# Substitutions in a minibinder against a CBS domain-containing protein

The target is a CBS domain-containing protein from Phaeodactylibacter.

Target sequence: MITSTVAVSDIMTRNVLFAKPGQAFAEIARLFAEMDIHHLPVTDEDGKLIGIISANDVMRGFSRRLFNSPDGSIPLDQSLTVADLMTSNPVYLTPANSIQKAAELFARHRIQCLPVVEGTKVAGIITTRDLVKHFAGI

Starting binder sequence: SQAADDALDPGETNYEQAQAIKRYKKRQRELKKEIEELLKSDKITKRERAALEHSLGMAKLVIKNKKIAKKEARRLVLIAEKVIREVRQ

Folding the sequences together gives this model.
């Protein structure tokens, strides 16, 4: 049973890699393929949260772009950007929100990762796995 | 949307969907090996090398993704097969 006495900041991941909206999807795909990460918050030039992108977003963008090509050729110079694939204006939490609030948002929005925002800056991310690990005691 | 991508086909059970995803991942592992073999060649063009490298990256993502939708897994197999055929022609 999840209790409301634990804050998101107690269990969230603090050392977060960020994506920029103009980055090519190929660069982000390489990061997801090579690192044990599944989501990246997207920030503007001022560090403000503007989106979130997942490994599934990258795979979906790649597959849809190439699968529907009429001649089946693979364009070398075609690039989708992070902005093209990301979820804009994502739902987020504050560090003081309870893990119960996090669970409600995960369930309501059918999502697995939430940015945690303090003021204008991303303080971390929290995932459904973080909740499971906390509840399991690991 | 991911919800639409996770939807069952008419008449399909959840078990059948899971088994199809497992087959697509198995196929993608086979294709990954073929891509890796082709990348060892010095006979491929720059365009062919780039296409193979992109497909290799996607194969790695498909294989490791525990929540890939059936339709995406299928599409990525078909793309990898097409790339391999074009390089071998």
């Amino acid at each position: 049973m999840i209790t409301s006495t634990v804050a998101v900041s107690d269990i969230m991941t603090r050392n977060v890699l960020f994506a920029k909206p103009g980055q090519a999807f190929a660069e982000i795909a390489r990061l997801f393929a090579e690192m044990d990460i599944h989501h990246l918050p997207v920030t503007d030039e001022d560090g403000k949260l503007i989106g979130i992108i997942s490994a599934n977003d990258v795979m979906r963008g790649f597959s849809r772009r190439l699968f529907n090509s009429p001649d089946g050729s693979i364009p070398l110079d075609q690039s989708l950007t992070v902005a093209d694939l990301m979820t804009s204006n994502p739902v987020y939490l504050t560090p003081a929100n309870s893990i119960q609030k996090a669970a409600e948002l995960f369930a309501r929005h059918r999502i697995q990762c939430l940015p945690v925002v303090e003021g204008t800056k991303v303080a971390g991310i929290i995932t459904t796995r973080d909740l499971v690990k906390h509840f399991a005691g690991i | 949307s991911q919800a639409a991508d996770d939807a069952l086909d008419p008449g399909e059970t959840n078990y059948e969907q899971a088994q199809a995803i497992k087959r697509y991942k198995k196929r993608q592992r086979e294709l990954k090996k073929e891509i890796e073999e082709l990348l060892k060649s010095d006979k491929i063009t720059k365009r062919e090398r780039a296409a193979l490298e992109h497909s290799l990256g996607m194969a790695k993502l498909v294989i490791k993704n525990k929540k890939i939708a059936k339709k995406e897994a299928r599409r990525l197999v078909l793309i990898a097969e097409k790339v391999i055929r074009e390089v071998r022609q």

All structures here are computed models of the binder with its target, and the outcomes are predictions drawn from them, not measurements.

## L76→Y

Q: The starting design is the first baseline. Its L76, in helix 3, packs against target M59, F62 and S63. What happens with tyrosine there?

A: Predicted affinity decreases, and leucine stays. The variant cannot be placed reliably on the target, so its contacts are unknown. A rigid ring with a polar hydroxyl may fit poorly in a spot that suits leucine.

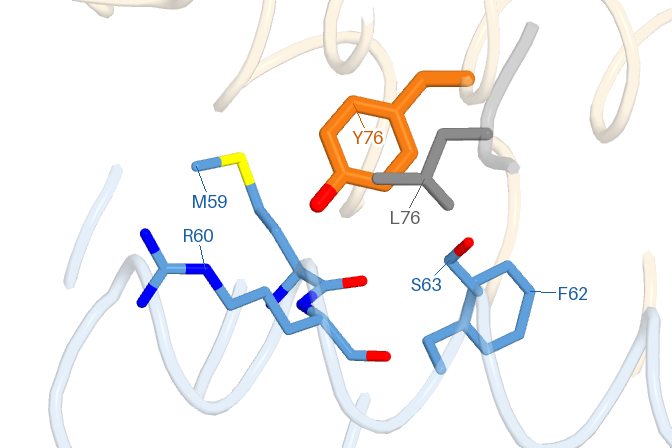
Binder L76→Y near target M59, R60, F62 and S63, with the old side chain gray, the new one orange and target residues blue. The close-ups each come from a single predicted structure, whose polar contacts are dashed; the description keeps to bonds found in a majority of the models.

## L61→P

Q: In binder helix 2, L61 rests against target A29, F32, A33 and M59. How does proline compare?

A: It comes out behind in the prediction and is set aside. The model gives no dependable binding arrangement. Proline lacks the backbone NH needed for helical hydrogen bonding, so it probably distorts the helix while also giving up leucine's nonpolar reach.

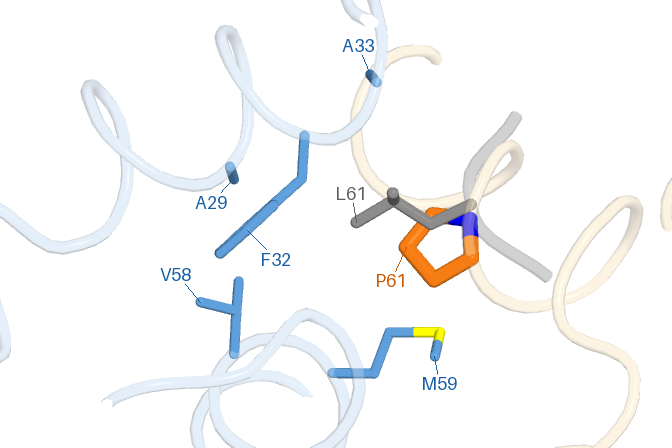
Binder L61→P, laid onto the earlier design's pose, with target A29, F32, A33 and M59.

## E72→T

Q: Binder E72, in helix 3, lies against target R60 and hydrogen-bonds to target S63. What does a substitution to threonine do?

A: Predicted affinity increases, and this variant becomes the baseline. T72 trades those contacts for packing on target M59, while binder A51 gains contact with target L76. Threonine's methyl group plausibly suits the nonpolar methionine better than a long, charged side chain does.

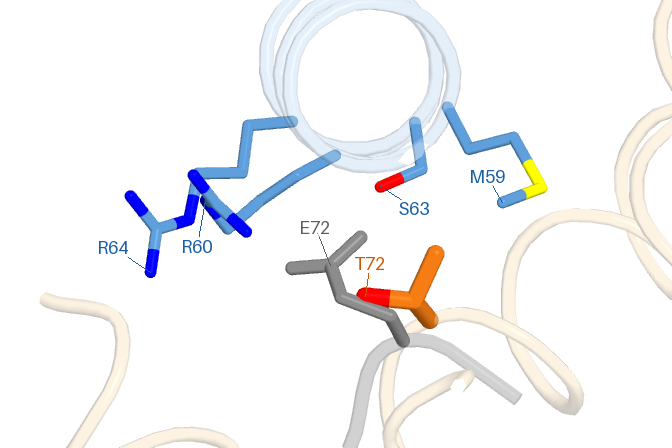
Binder E72→T beside target M59, R60, S63 and R64.

## R75→I

Q: R75, in binder helix 3, packs against target S63 and F67, close to the like charge of target R64. How does isoleucine fare?

A: The predicted loss is large, so arginine stays. No trustworthy complex emerges to explain it. Arginine's long, flexible chain may cover target F67 in a way that the shorter, branched isoleucine cannot, outweighing any relief from charge repulsion.

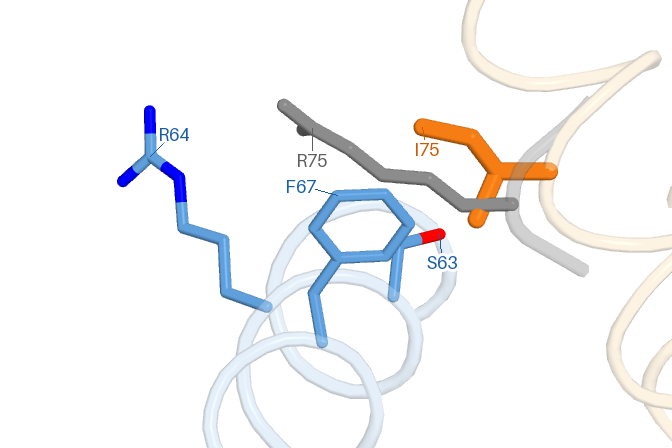
Binder R75→I with target S63, R64 and F67.

## R47→N

Q: Binder R47, in helix 2, contacts the target's L76. What follows from placing asparagine there?

A: The variant falls behind in the prediction and is dropped. N47 still meets target L76, although binder K64 loses its contact with target A33. The local packing offers no clear explanation; arginine's length or positive charge may matter.

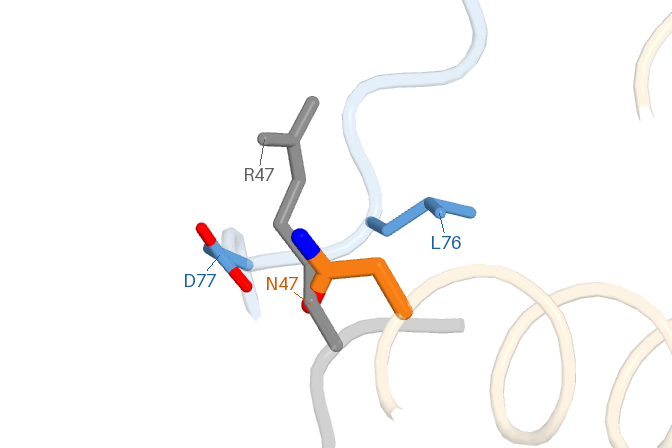
Binder R47→N near target L76 and D77.

## A51→S

Q: A51, in binder helix 2, also touches the target's L76. What is the effect of adding a hydroxyl with serine?

A: Predicted affinity is about the same, and the baseline keeps alanine. S51 packs on target I74, and binder K82 gains contact with target G72. Meanwhile, binder H54, M58 and K64 lose contact with target F25, V58 and A33, respectively. These shifts may roughly cancel.

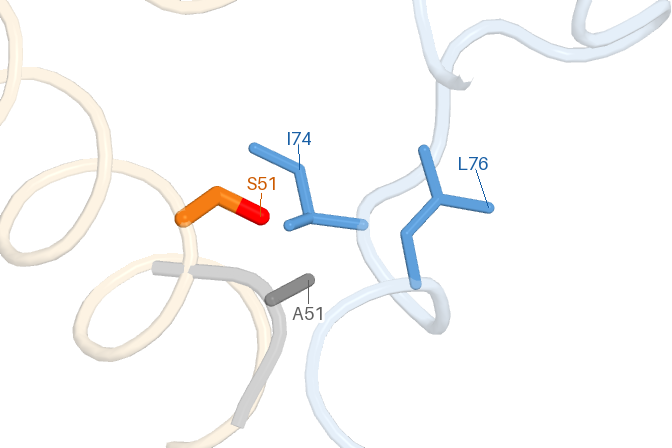
Binder A51→S with target I74 and L76.

## L61→V

Q: From helix 2, binder L61 reaches target A29, F32, A33 and M59. How does the smaller valine do?

A: The result is a predicted loss, and leucine remains. V61 touches target A29 and M59 but no longer F32 or A33. Binder V62 picks up target M59, and a backbone hydrogen bond from binder K67 to target N56 appears as the bond from binder N65 disappears. Valine seems too short to fill this nonpolar site.

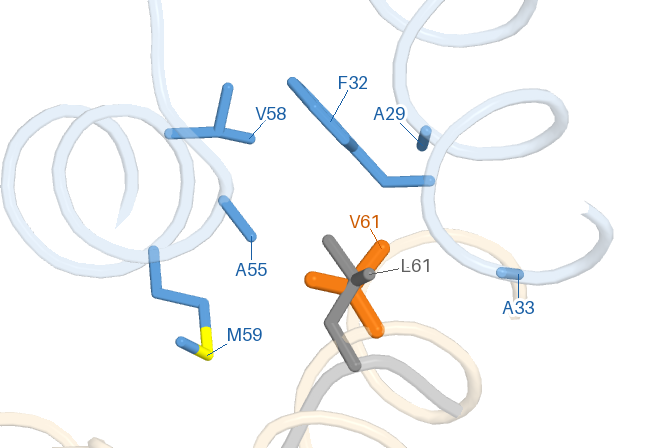
Binder L61→V among target A29, F32, A33, A55, V58 and M59.

## L61→F

Q: What if the same binder leucine, seated against target A29, F32, A33 and M59, becomes the larger phenylalanine?

A: Predicted affinity decreases sharply, and the baseline stands. With no reliable placement of the variant, crowding by the ring is only an inference. Taken together, proline, valine and phenylalanine suggest that this site needs leucine's size and shape on an intact helix, beyond simple hydrophobicity.

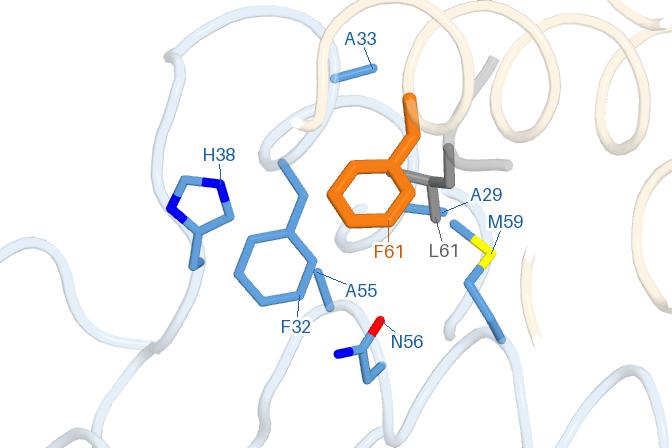
Binder L61→F with target A29, F32, A33, H38, A55, N56 and M59.

## D5→Q

Q: D5, in a loop near the binder's N-terminus, forms a salt bridge with target R64. How does neutral glutamine compare?

A: It comes out behind in the prediction, so aspartate is retained. Q5 lies against target R60, the salt bridge is gone, and binder K67 loses its packing on target Q112. A negative charge probably serves better than an amide beside these target arginines.

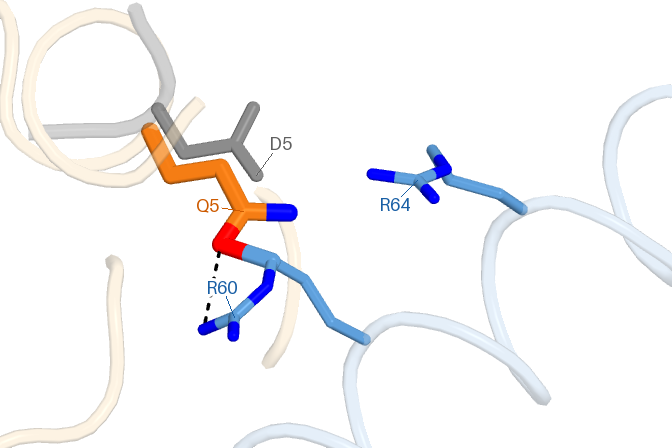
Binder D5→Q near target R60 and R64.

## D5→M

Q: Suppose binder D5, the loop partner of target R64, becomes nonpolar methionine. What is the outcome?

A: Predicted affinity decreases, and D5 stays. M5 finds no lasting target contact. Binder A3 now touches target R110, and binder R75 no longer sits close to target R64, but these changes evidently do not compensate. Both substitutions at position 5 remove the salt bridge, making that the likely shared cause.

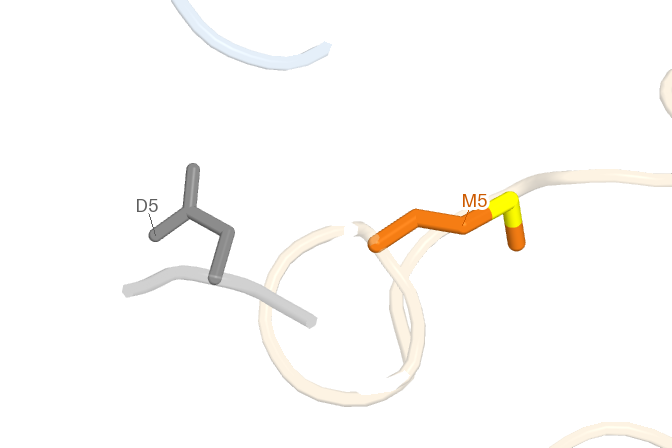
Binder D5→M, with the old binder laid onto the new pose and no target residue near enough to draw.

## K67→T

Q: Binder K67, in the loop between helices 2 and 3, leans on target Q112. What happens when it becomes threonine?

A: There is a predicted gain, and K67→T joins E72→T in the baseline. T67 gives up target Q112 and hydrogen-bonds to target N56. A short polar side chain may secure the loop at less cost in lost motion than a flexible lysine.

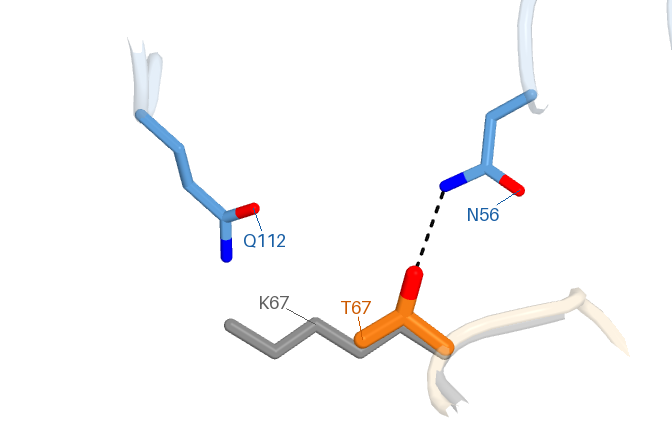
Binder K67→T with target N56 and Q112.

## R47→W

Q: In this baseline, R47 of binder helix 2 only grazes the target's L76. How does tryptophan fare in its place?

A: It comes out far behind in the prediction and is not kept. W47 does pack on target L76, so the contacts do not explain the result. Asparagine and tryptophan both remove a positive charge near target D77, which could matter, though no salt bridge is seen there in the baseline.

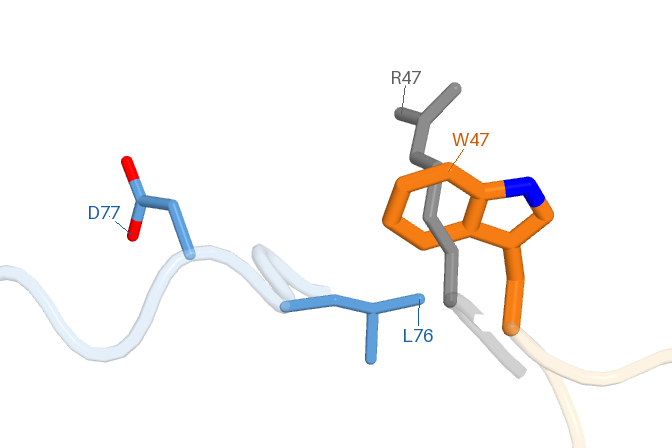
Binder R47→W beside target L76 and D77.

## I68→R

Q: Binder I68, in the loop before helix 3, packs against target M59. What does arginine do here?

A: It brings a predicted loss, leaving isoleucine in place. R68 merely brushes target N56. Binder K64 loses its hydrogen bonds to the backbone of target F32 and M35, binder K66 takes over the one to F32, and contacts at the binder's N-terminus rearrange. Isoleucine's hold on target M59 probably helps position the whole loop.

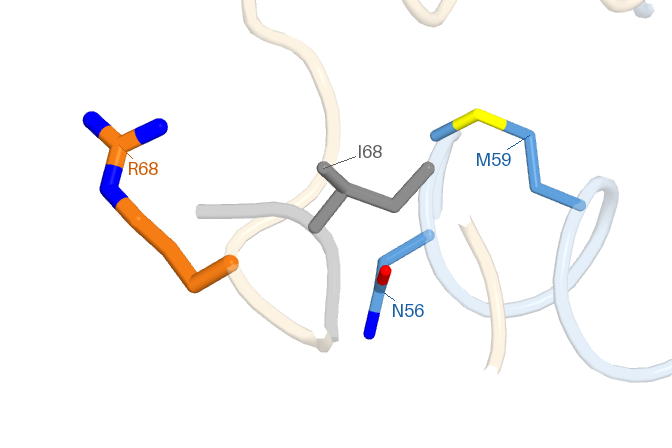
Binder I68→R near target N56 and M59.

## G57→I

Q: G57, in binder helix 2, has no consistent contact with the target. What results from a substitution to isoleucine?

A: Predicted affinity increases greatly, and the substitution enters the baseline. I57 packs against target A29 and R30. It probably fills space that glycine leaves empty, extending the nonpolar face one turn from binder L61. Replacing flexible glycine may also steady the helix.

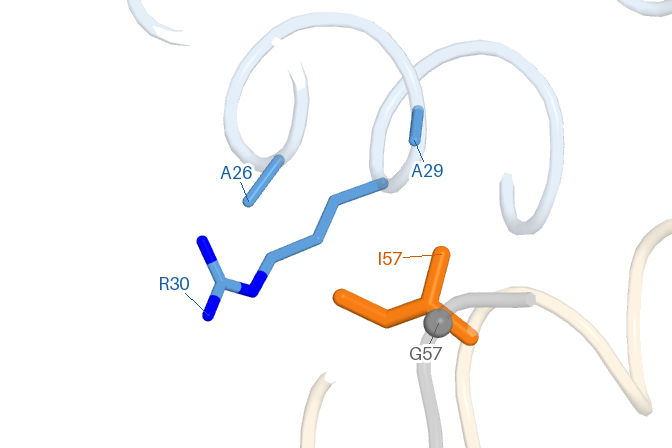
Binder G57→I with target A26, A29 and R30.

## M58→V

Q: Next along helix 2, binder M58 contacts target F25, M59 and F62. How does valine compare?

A: A large predicted loss follows, and methionine stays. Of those partners, the valine keeps only F62, and binder H54 also loses target F25. Methionine's long, flexible side chain appears to span a hydrophobic patch that valine cannot reach across.

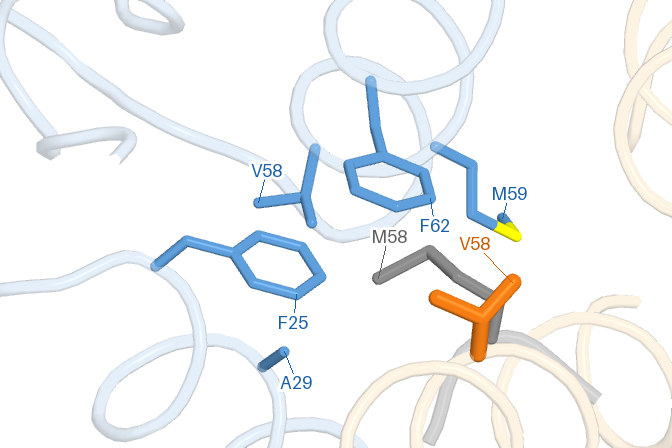
Binder M58→V among target F25, A29, V58, M59 and F62.

## L76→S

Q: The binder's L76, in helix 3, still sits against target M59, F62 and S63. What happens with serine?

A: Predicted affinity decreases steeply, so leucine is kept. S76 makes no stable target contact, and the binder shifts. Binder R47 forms a salt bridge with target D71, binder H54 exchanges target F25 for L66, and binder E86 loses target I74. With tyrosine also behind, the position seems to need a medium-sized nonpolar anchor.

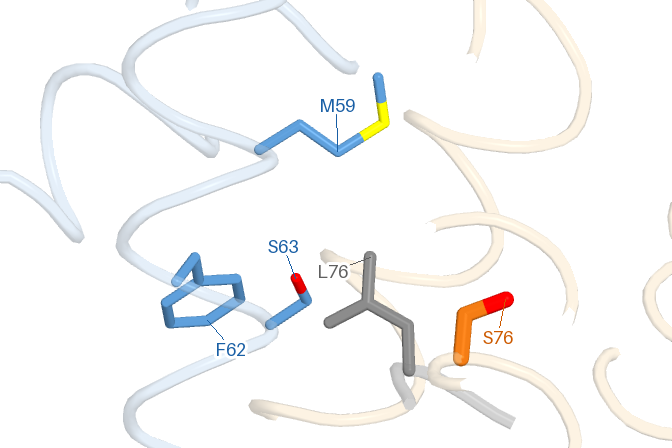
Binder L76→S with target M59, F62 and S63.

## L78→E

Q: L78, in binder helix 3, lies against target F67. What is the effect of charged glutamate?

A: The prediction is essentially level, and the baseline keeps leucine. E78 still packs on target F67. The position may be exposed enough for glutamate's methylene groups to touch the ring while its charge stays in water.

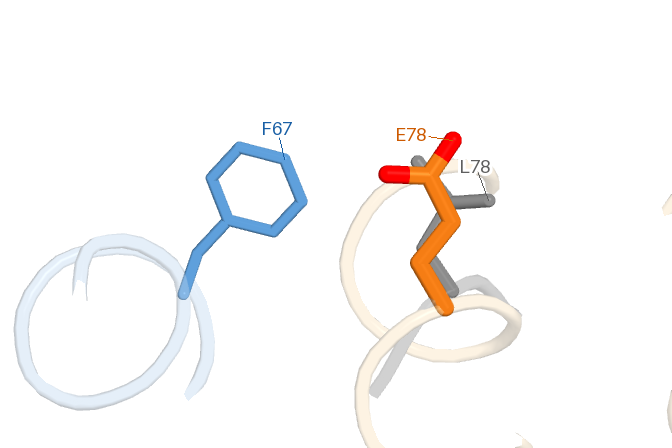
Binder L78→E beside target F67.

## The resulting design

The best design overall carries E72→T, K67→T and G57→I. It comes out far ahead of the start in the prediction, and its interface is modeled with confidence.

Final binder sequence: SQAADDALDPGETNYEQAQAIKRYKKRQRELKKEIEELLKSDKITKRERAALEHSLIMAKLVIKNKTIAKKTARRLVLIAEKVIREVRQ

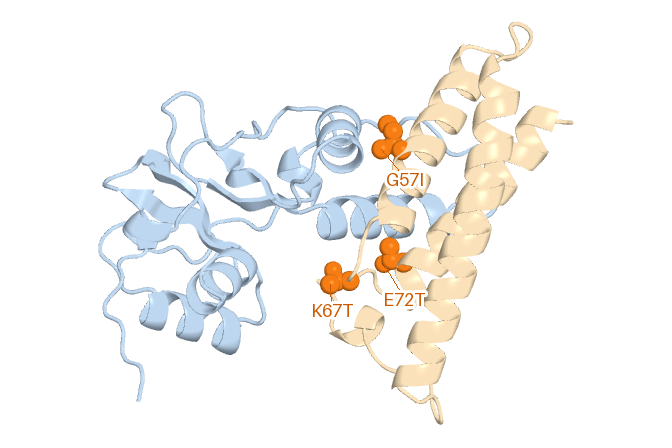
The whole final complex, with the target pale blue, the binder pale orange and the side chains that differ from the start as orange spheres.

## What this target wants from a binder

The predictions favor closely fitted nonpolar side chains over the target surface formed by F25, A29, F32, A33, M59 and F62. On the binder, that means isoleucine at 57, the long methionine at 58, and leucines at 61 and 76, with I68 and T72 also covering target M59.

Around this core, they favor binder T67 hydrogen-bonding to target N56, an acidic residue at binder position 5, and arginines at binder positions 47 and 75, although the reasons for those arginines are uncertain. Binder positions 51 and 78 appear more tolerant, accepting serine and glutamate with little predicted change.

The predictions argue against shortening the core side chains, putting aromatic rings at binder position 61 or 76, placing proline at 61, charging position 68 or neutralizing position 5. Added bulk is favored at 57, where it reaches target surface that glycine does not touch.